Engineer: The target is a DUF427 domain-containing protein from Rhodospirillaceae, possibly one domain of it: MSLPNPAPGFLKHSDRSMNYSHSDKTIKVLFNEAILATTKGCIILIEENYSPVIYIPADDIRFEFMEKTQCSTYCPFKGTASYWNIKSDQNFEENAAWSYLDPFDEALIIRGYLAFYPNKVSAINIY

The starting binder is a nanobody: QVQLQESGGGLVQPGGSLRLSCAASGFTNNIYAESWVRQAPGEGREWVSGILLSTGYTDYADSVKGRFTIARDNVKNTLYLLMDSLKSDDTAVYYCAKIRRLRTPNTVTVTTSWGQGTQVTVSS

In silico complex, binder last:
Amino acid sequence: MSLPNPAPGFLKHSDRSMNYSHSDKTIKVLFNEAILATTKGCIILIEENYSPVIYIPADDIRFEFMEKTQCSTYCPFKGTASYWNIKSDQNFEENAAWSYLDPFDEALIIRGYLAFYPNKVSAINIY
Amino acid sequence: QVQLQESGGGLVQPGGSLRLSCAASGFTNNIYAESWVRQAPGEGREWVSGILLSTGYTDYADSVKGRFTIARDNVKNTLYLLMDSLKSDDTAVYYCAKIRRLRTPNTVTVTTSWGQGTQVTVSS
């Protein structure tokens, strides 16, 4: 049994809302000529005043294109994010994906899933 | 759904004390945090104090620290704000908020229920 690890951000930001939902739609992530990921197991995060974020299971990502970096950021609603570069042939994008490897309780559903910045990949297609 | 009703507000002189209550009815499980938020005329909402139910951790805005105490009666499911050494700057409508975390097999949702508010007026 793990100890409670509630997100501290909701205490001071009582008007903040969040929804994480599993989706069975097919997601493909493209970076130039490479397919970085294909999944039917994504989780969609909806937060008030933010664009939806698609979180992809790590098992559905081709990590031969991914290089973990030392960059991290803190979110009081989710935890500390780790980052990855994308590299394929002669193309490179720095800190183009993030993941919460040890999130707060509210975000456990996305533990170890990766999200991509849409402007650092060629496309995130939804079928 | 949960319904929240604050009470205990009123007119008080500077240096006085009040105890605000927030009674909850309806479906109240999955609440993991509770807070008091106030709004003075013409201003935005200001967070006053909060409590995390799982750990008992409490925190306070600097403007009220040492003067206000947040407390909870788990049997009555009632949240309190004990206000001492009241100042004119404390004049506001005080709202309680209860933050819920709802899980289903396919979703996690965090939402907040708000009360209707109770007026506190501190006049010299």

What does the site look like?

Analyst: Every structure and effect here is a computed prediction, with no lab measurement behind it. Numbering runs sequentially along each chain, not by an antibody scheme.

The binder's CDR3 pairs backbone to backbone with a target strand at Met18, Tyr20 and His22. CDR1, CDR2 and two framework tryptophans cover the target's stretch from Pro4 to Asp15, including a short helix bearing Phe10 and Leu11. CDR1 and CDR3 also reach target Glu106.

Engineer: Call the best design so far the reference. Is the binder worse after tyrosine 32 to valine?

Analyst: No, it is predicted to bind far better, and becomes the reference. In CDR1, Tyr32 contacts target Pro6, Phe10 and Glu106, hydrogen bonding to the last. Valine gives up Pro6 and that bond, and binder Arg101 loses its salt bridge to Glu106. However, binder Ala33 and Ile99 now reach Phe10, and binder Thr55 reaches Pro6. The smaller side chain probably lets the loops close around this hydrophobic patch.

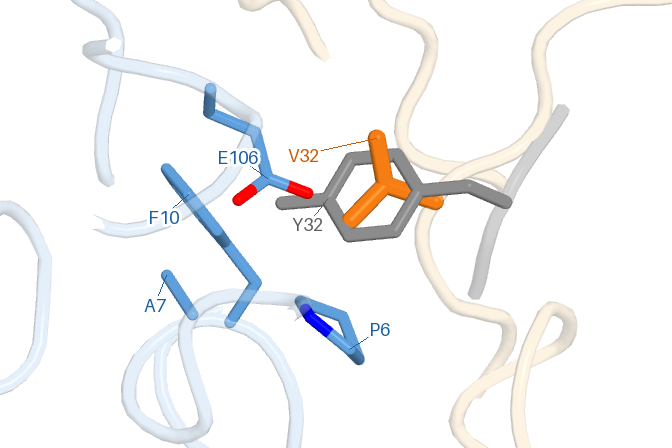
Tyrosine 32 to valine near target Pro6, Phe10 and Glu106, with the old side chain gray, the new orange and target residues blue. Here and below, any dashes link polar atoms that lie close in one sampled model; only those that persist from model to model count as bonds in the text.

Engineer: If we make arginine 101 to leucine and threonine 107 to serine, do we lose affinity?

Analyst: No, the prediction is a gain, so both CDR3 replacements carry forward. Leu101 still lies against target Glu106 but drops arginine's contacts with target Asp105. Ser107 meets target Ser21 as threonine does. Binder Asp59 gains target Leu11, and binder Val110 gains target Met18. That extra packing may help, but neither replacement can take the credit alone.

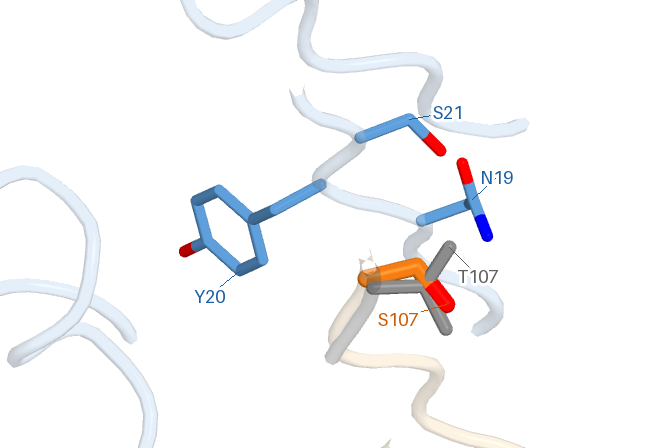
Threonine 107 to serine beside target Asn19, Tyr20 and Ser21.

Engineer: Is the variant with threonine 55 to isoleucine and valine 110 to isoleucine a poorer binder?

Analyst: No, it is modelled as a better one, and becomes the reference. In CDR2, Ile55 extends threonine's contact with target Pro6 to Pro4. In CDR3, Ile110 keeps valine's packing against target Phe10 and Met18 and its backbone bond to Met18. More hydrocarbon against these nonpolar surfaces plausibly explains the pair's gain.

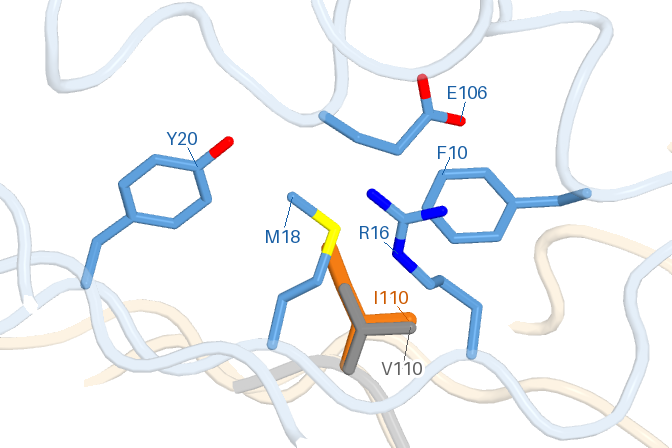
Valine 110 to isoleucine among target Phe10, Met18 and Tyr20.

Engineer: Would glycine 50 to tyrosine with serine 54 to tryptophan make the binder better?

Analyst: Probably not; it looks far worse in the prediction. In CDR2, Tyr50 rests on target Leu11, which glycine only grazes, and Trp54 extends serine's contact with target Pro4 to Ser2 and Leu3. But binder Val32 and Ala33 both leave target Phe10, suggesting that the added bulk displaces CDR1.

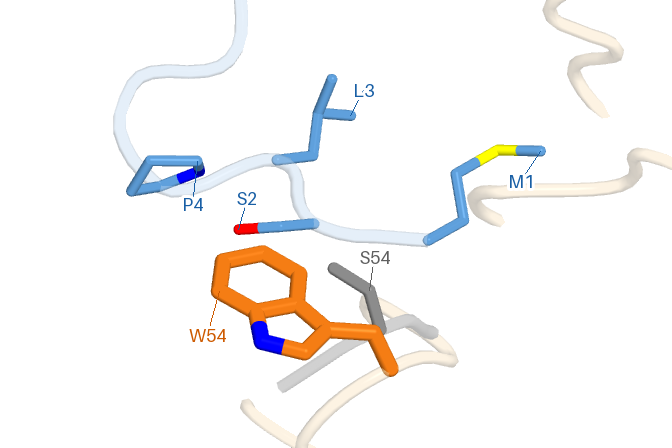
Serine 54 to tryptophan by target Ser2, Leu3 and Pro4, with the old binder laid onto the new pose.

Engineer: Is the binder worse after valine 32 to alanine and tyrosine 57 to glycine?

Analyst: Yes, it is expected to bind worse. Ala32 loses valine's contact with target Phe10 and hardly reaches Glu106. In CDR2, Gly57 gives up tyrosine's packing against target Leu11. Both remove nonpolar surface with nothing gained elsewhere, so either could be responsible.

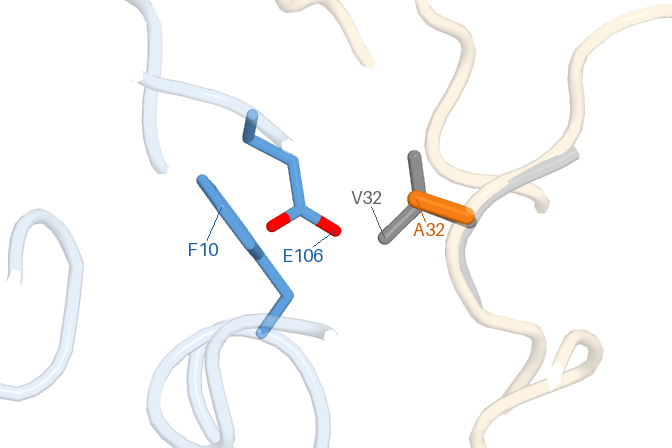
Valine 32 to alanine near target Phe10 and Glu106.

Engineer: Do we lose affinity with leucine 101 to arginine and asparagine 106 to tyrosine?

Analyst: No, predicted affinity is kept, and the reference stays. Arg101 touches target Glu106 as leucine does and regains its hydrogen bond to the target's Asp105 backbone. Binder residue 106 bonds to target His22 through its own backbone either way, which may explain why a different side chain is tolerated.

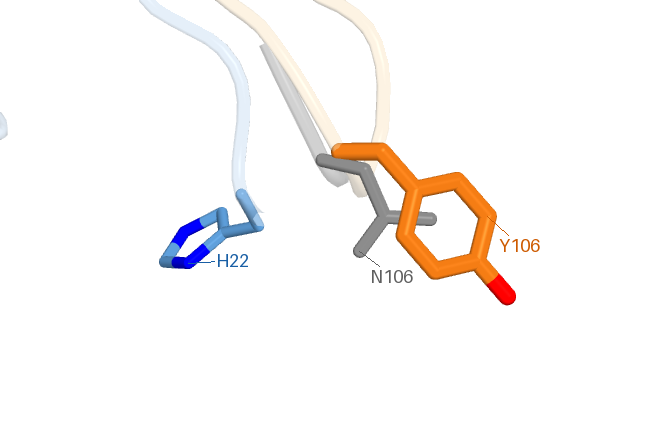
Asparagine 106 to tyrosine beside target His22.

Engineer: Is the glycine 50 to valine variant a poorer binder than the reference?

Analyst: Yes, far poorer by prediction. Gly50 just brushes target Leu11, and the valine variant has no reliable modelled placement, so contacts cannot explain the drop. Since the Tyr50 variant also fares badly, this position may lack room for a larger residue.

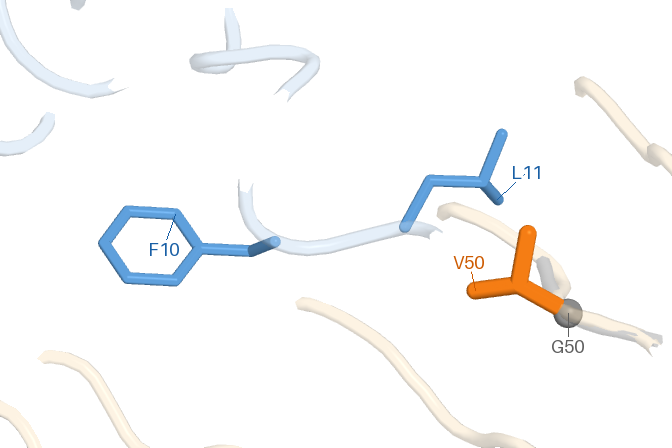
Glycine 50 to valine near target Phe10 and Leu11, with the variant laid onto the earlier design's pose.

Engineer: Would serine 35 to aspartate with serine 54 to isoleucine improve the binder?

Analyst: Probably not; computed binding is far worse. Asp35 in CDR1 keeps serine's hydrogen bond to target Ser14 and adds packing there, while Ile54 still meets target Pro4. Yet binder Val32 loses target Phe10 and Glu106. Burying a charge at 35 could be costly, though the isoleucine may contribute too.

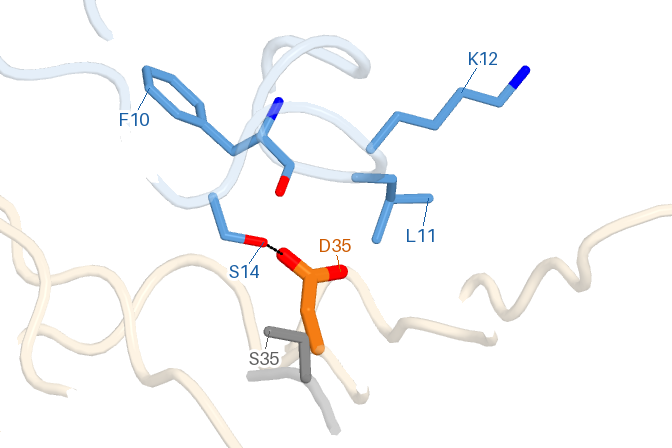
Serine 35 to aspartate near target Phe10, Leu11 and Ser14.

Engineer: Is the binder worse after leucine 52 to phenylalanine and isoleucine 99 to valine?

Analyst: Yes, it is predicted to bind worse. In CDR2, Phe52 adds target Pro6, Ala7 and Pro8 to leucine's Leu11 contact. In CDR3, Val99 retains target Phe10 and Ser14. However, binder Val32 and Ala33 lose Phe10, and binder Ser35 loses its bond to Ser14. The new contacts apparently cannot repay those losses.

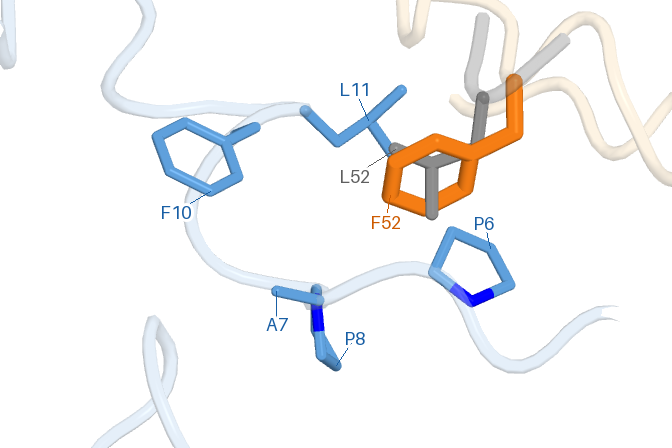
Leucine 52 to phenylalanine by target Pro6, Ala7, Pro8 and Leu11.

Engineer: If we make isoleucine 55 to valine, do we lose affinity?

Analyst: No, modelled affinity holds, and the reference keeps isoleucine. Valine contacts the same target residues, Pro4 and Pro6, so a shorter branched hydrocarbon seems sufficient for the two rings.

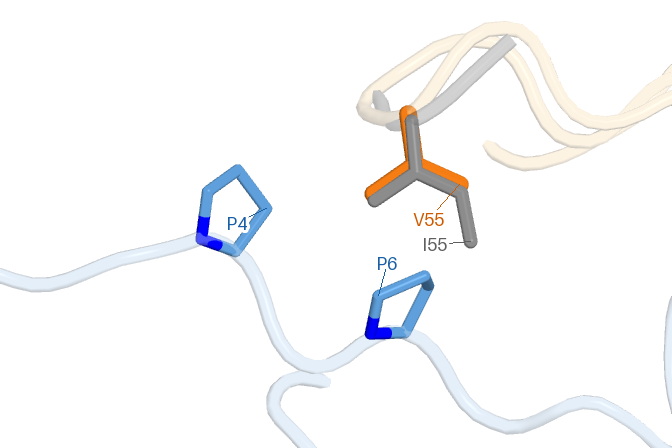
Isoleucine 55 to valine beside target Pro4 and Pro6.

Engineer: Is the variant with serine 35 to tyrosine and isoleucine 110 to tryptophan a poorer binder?

Analyst: Yes, it is predicted to be far poorer. Tyr35 loses the hydrogen bond to target Ser14 and only skims that region. Trp110 keeps target Phe10 and Met18 and reaches Phe77, but trades its backbone pairing with Met18 for a bond to the target's Arg16 backbone. Two large rings probably overfill the interface.

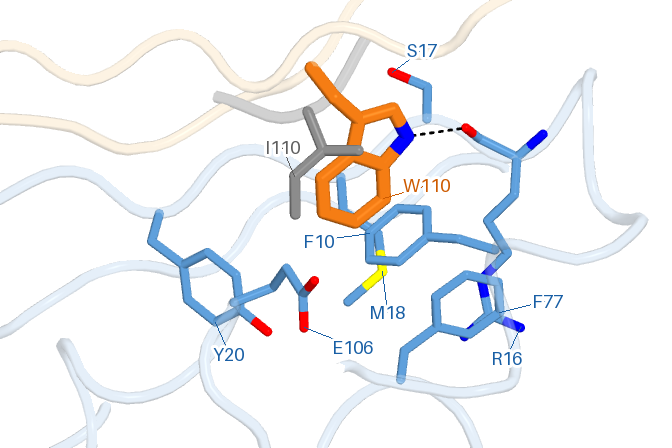
Isoleucine 110 to tryptophan among target Phe10, Arg16, Met18 and Phe77.

Engineer: Would serine 35 to threonine make the binder better?

Analyst: Probably not; predicted binding looks unchanged, so serine stays. Threonine preserves the hydrogen bond to target Ser14. Set beside the aspartate and tyrosine variants, this suggests that a small, neutral hydroxyl side chain suits the position.

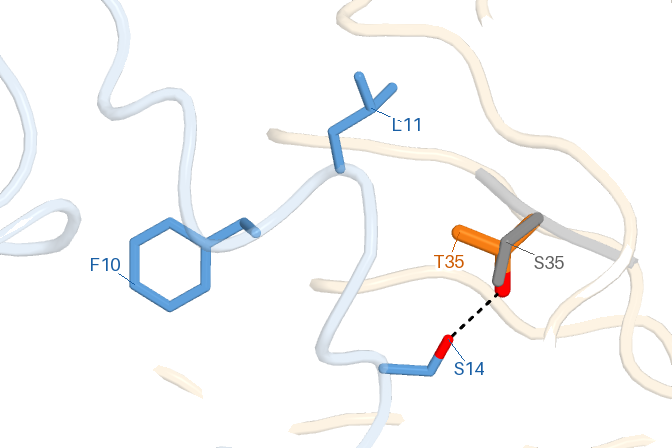
Serine 35 to threonine near target Phe10, Leu11 and Ser14.

Engineer: Is the binder worse after leucine 101 to arginine and arginine 103 to valine?

Analyst: No, it is expected to bind about the same, and the reference stands. Arg101 again keeps target Glu106 and bonds to the target's Asp105 backbone. Binder Arg103 only grazes Asp105, and Val103 makes no lasting contact. Two level variants with Arg101 suggest that leucine is not essential there.

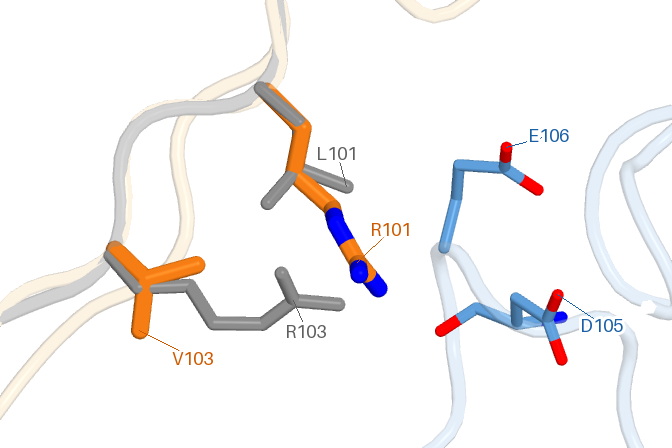
Leucine 101 to arginine and arginine 103 to valine by target Asp105 and Glu106.

Engineer: Do we lose affinity with isoleucine 55 to tyrosine and isoleucine 99 to asparagine?

Analyst: Yes, computed affinity falls. Both keep their packing partners and add hydrogen bonds to the target backbone, Tyr55 at Pro4 and Asn99 at Ser14. Binder Asp59 even gains a salt bridge to target Lys12. But binder Val32 loses target Phe10 and Glu106, and a polar amide may suit the Phe10 ring less well than isoleucine.

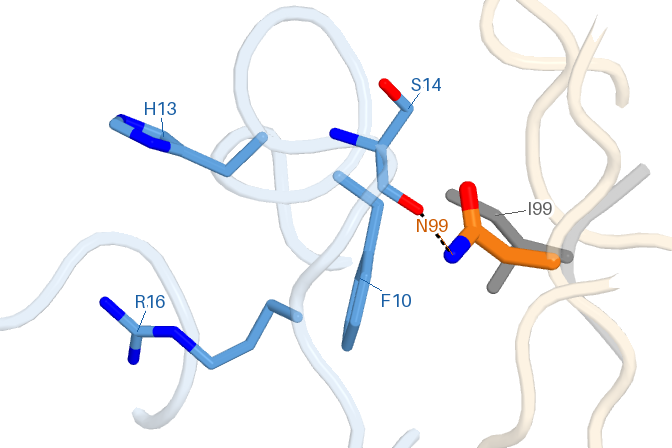
Isoleucine 99 to asparagine among target Phe10, His13, Ser14 and Arg16.

Engineer: Is the isoleucine 110 to proline variant a poorer binder?

Analyst: Yes, far poorer in the model. Proline still contacts target Phe10 and Met18, but the backbone bond to Met18 disappears, and binder Val32 leaves Phe10. Proline has no amide hydrogen to donate and constrains the backbone, so disrupted strand pairing is the likely cause.

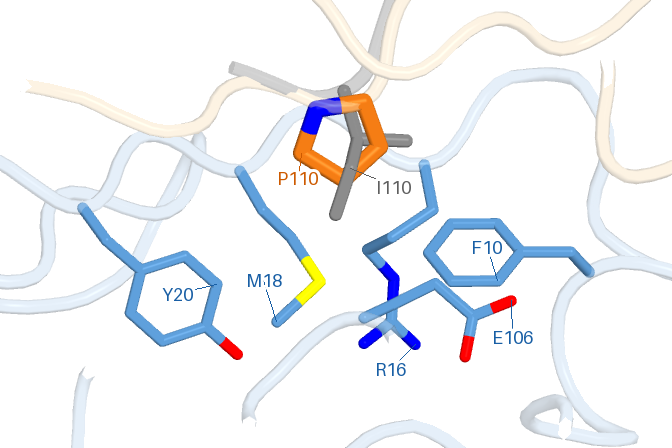
Isoleucine 110 to proline among target Phe10, Met18 and Tyr20.

Engineer: Would isoleucine 55 to glutamine with asparagine 106 to isoleucine improve the binder?

Analyst: Probably not; the prediction looks worse. Gln55 keeps target Pro6 but swaps packing against Pro4 for a hydrogen bond to its backbone. Ile106 retains the backbone bond to target His22, while binder Val32 loses target Phe10 and Glu106. The contacts point more toward glutamine, though no variant isolates it.

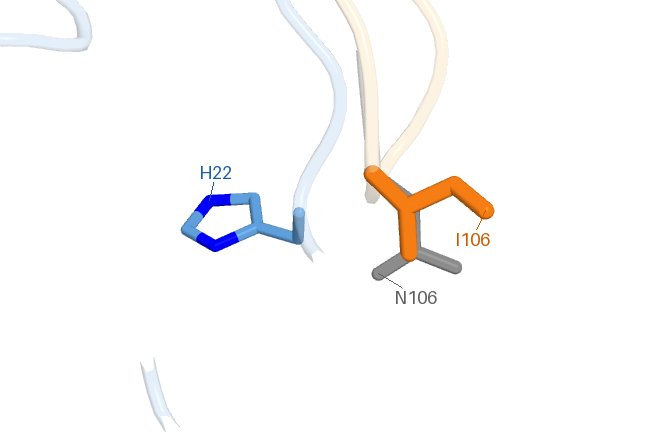
Asparagine 106 to isoleucine beside target His22.

Engineer: Is the binder worse after valine 32 to isoleucine and aspartate 59 to phenylalanine?

Analyst: Yes, it is modelled as binding worse. Ile32 keeps target Glu106 but loses Phe10, which binder Ala33 also leaves. In CDR2, Phe59 settles against target Leu11, which aspartate scarcely reaches, while binder Tyr57 loses that contact. The new ring may simply displace an existing partner.

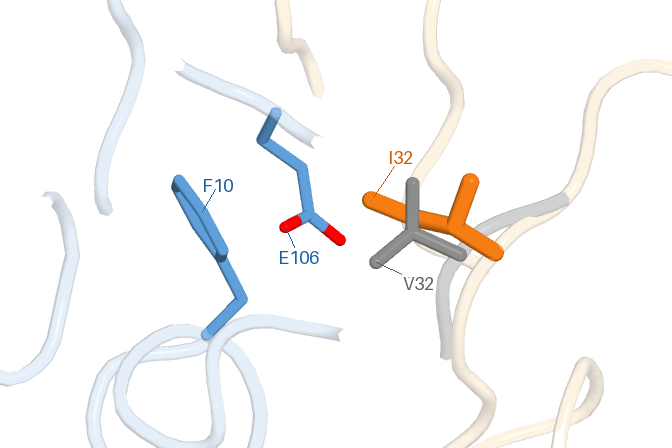
Valine 32 to isoleucine near target Phe10 and Glu106.

Engineer: If we make aspartate 59 to tyrosine and serine 107 to leucine, do we lose affinity?

Analyst: Yes, predicted affinity falls sharply. Tyr59 gains packing against target Leu11, and Leu107 meets target Ser21 as serine does. Binder Val32 and Ala33 both lose target Phe10. CDR1 loses that contact in both variants with a ring at 59, hinting that bulk there shifts the binder, though each includes another replacement.

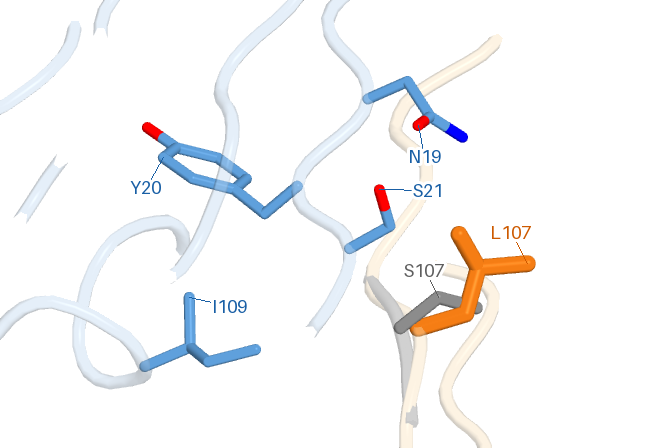
Serine 107 to leucine by target Asn19, Tyr20, Ser21 and Ile109.

Engineer: Which design comes out best overall?

Analyst: The one carrying Val32, Ile55, Leu101, Ser107 and Ile110, predicted to bind far better than the start, with a confidently modelled interface: QVQLQESGGGLVQPGGSLRLSCAASGFTNNIVAESWVRQAPGEGREWVSGILLSIGYTDYADSVKGRFTIARDNVKNTLYLLMDSLKSDDTAVYYCAKIRLLRTPNSVTITTSWGQGTQVTVSS

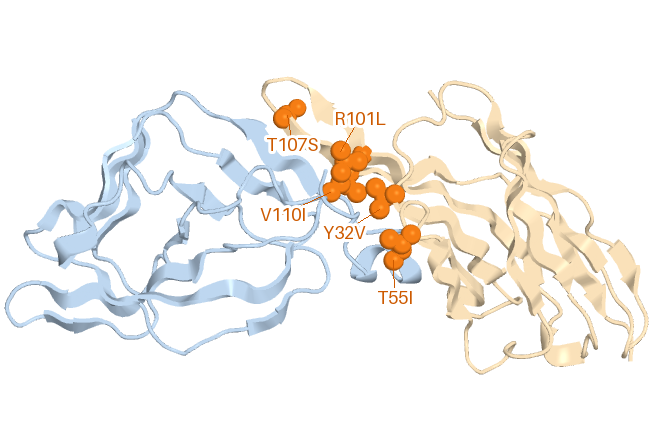
The whole final complex, with the target pale blue, the binder pale orange and side chains that differ from the start as orange spheres.

Engineer: What does this target want from a binder?

Analyst: The predictions favor compact nonpolar side chains around target Phe10, supplied by binder Val32, Ala33, Ile99 and Ile110. They also favor isoleucine or valine at binder 55 against target Pro4 and Pro6, binder Leu52 and Tyr57 against target Leu11, and serine or threonine at binder 35 for target Ser14. The backbone of binder 106, 108 and 110 should stay paired with the target strand, while side chains at binder 101, 103 and 106 appear more forgiving.

They disfavor proline at binder 110 and enlarging binder Gly50. Paired replacements also caution against charge or bulk at binder 35, a polar residue at 99, and aromatic rings at 52, 54, 59 or 110. Above all, added contacts elsewhere do not improve predicted binding when CDR1 loses its hold on target Phe10.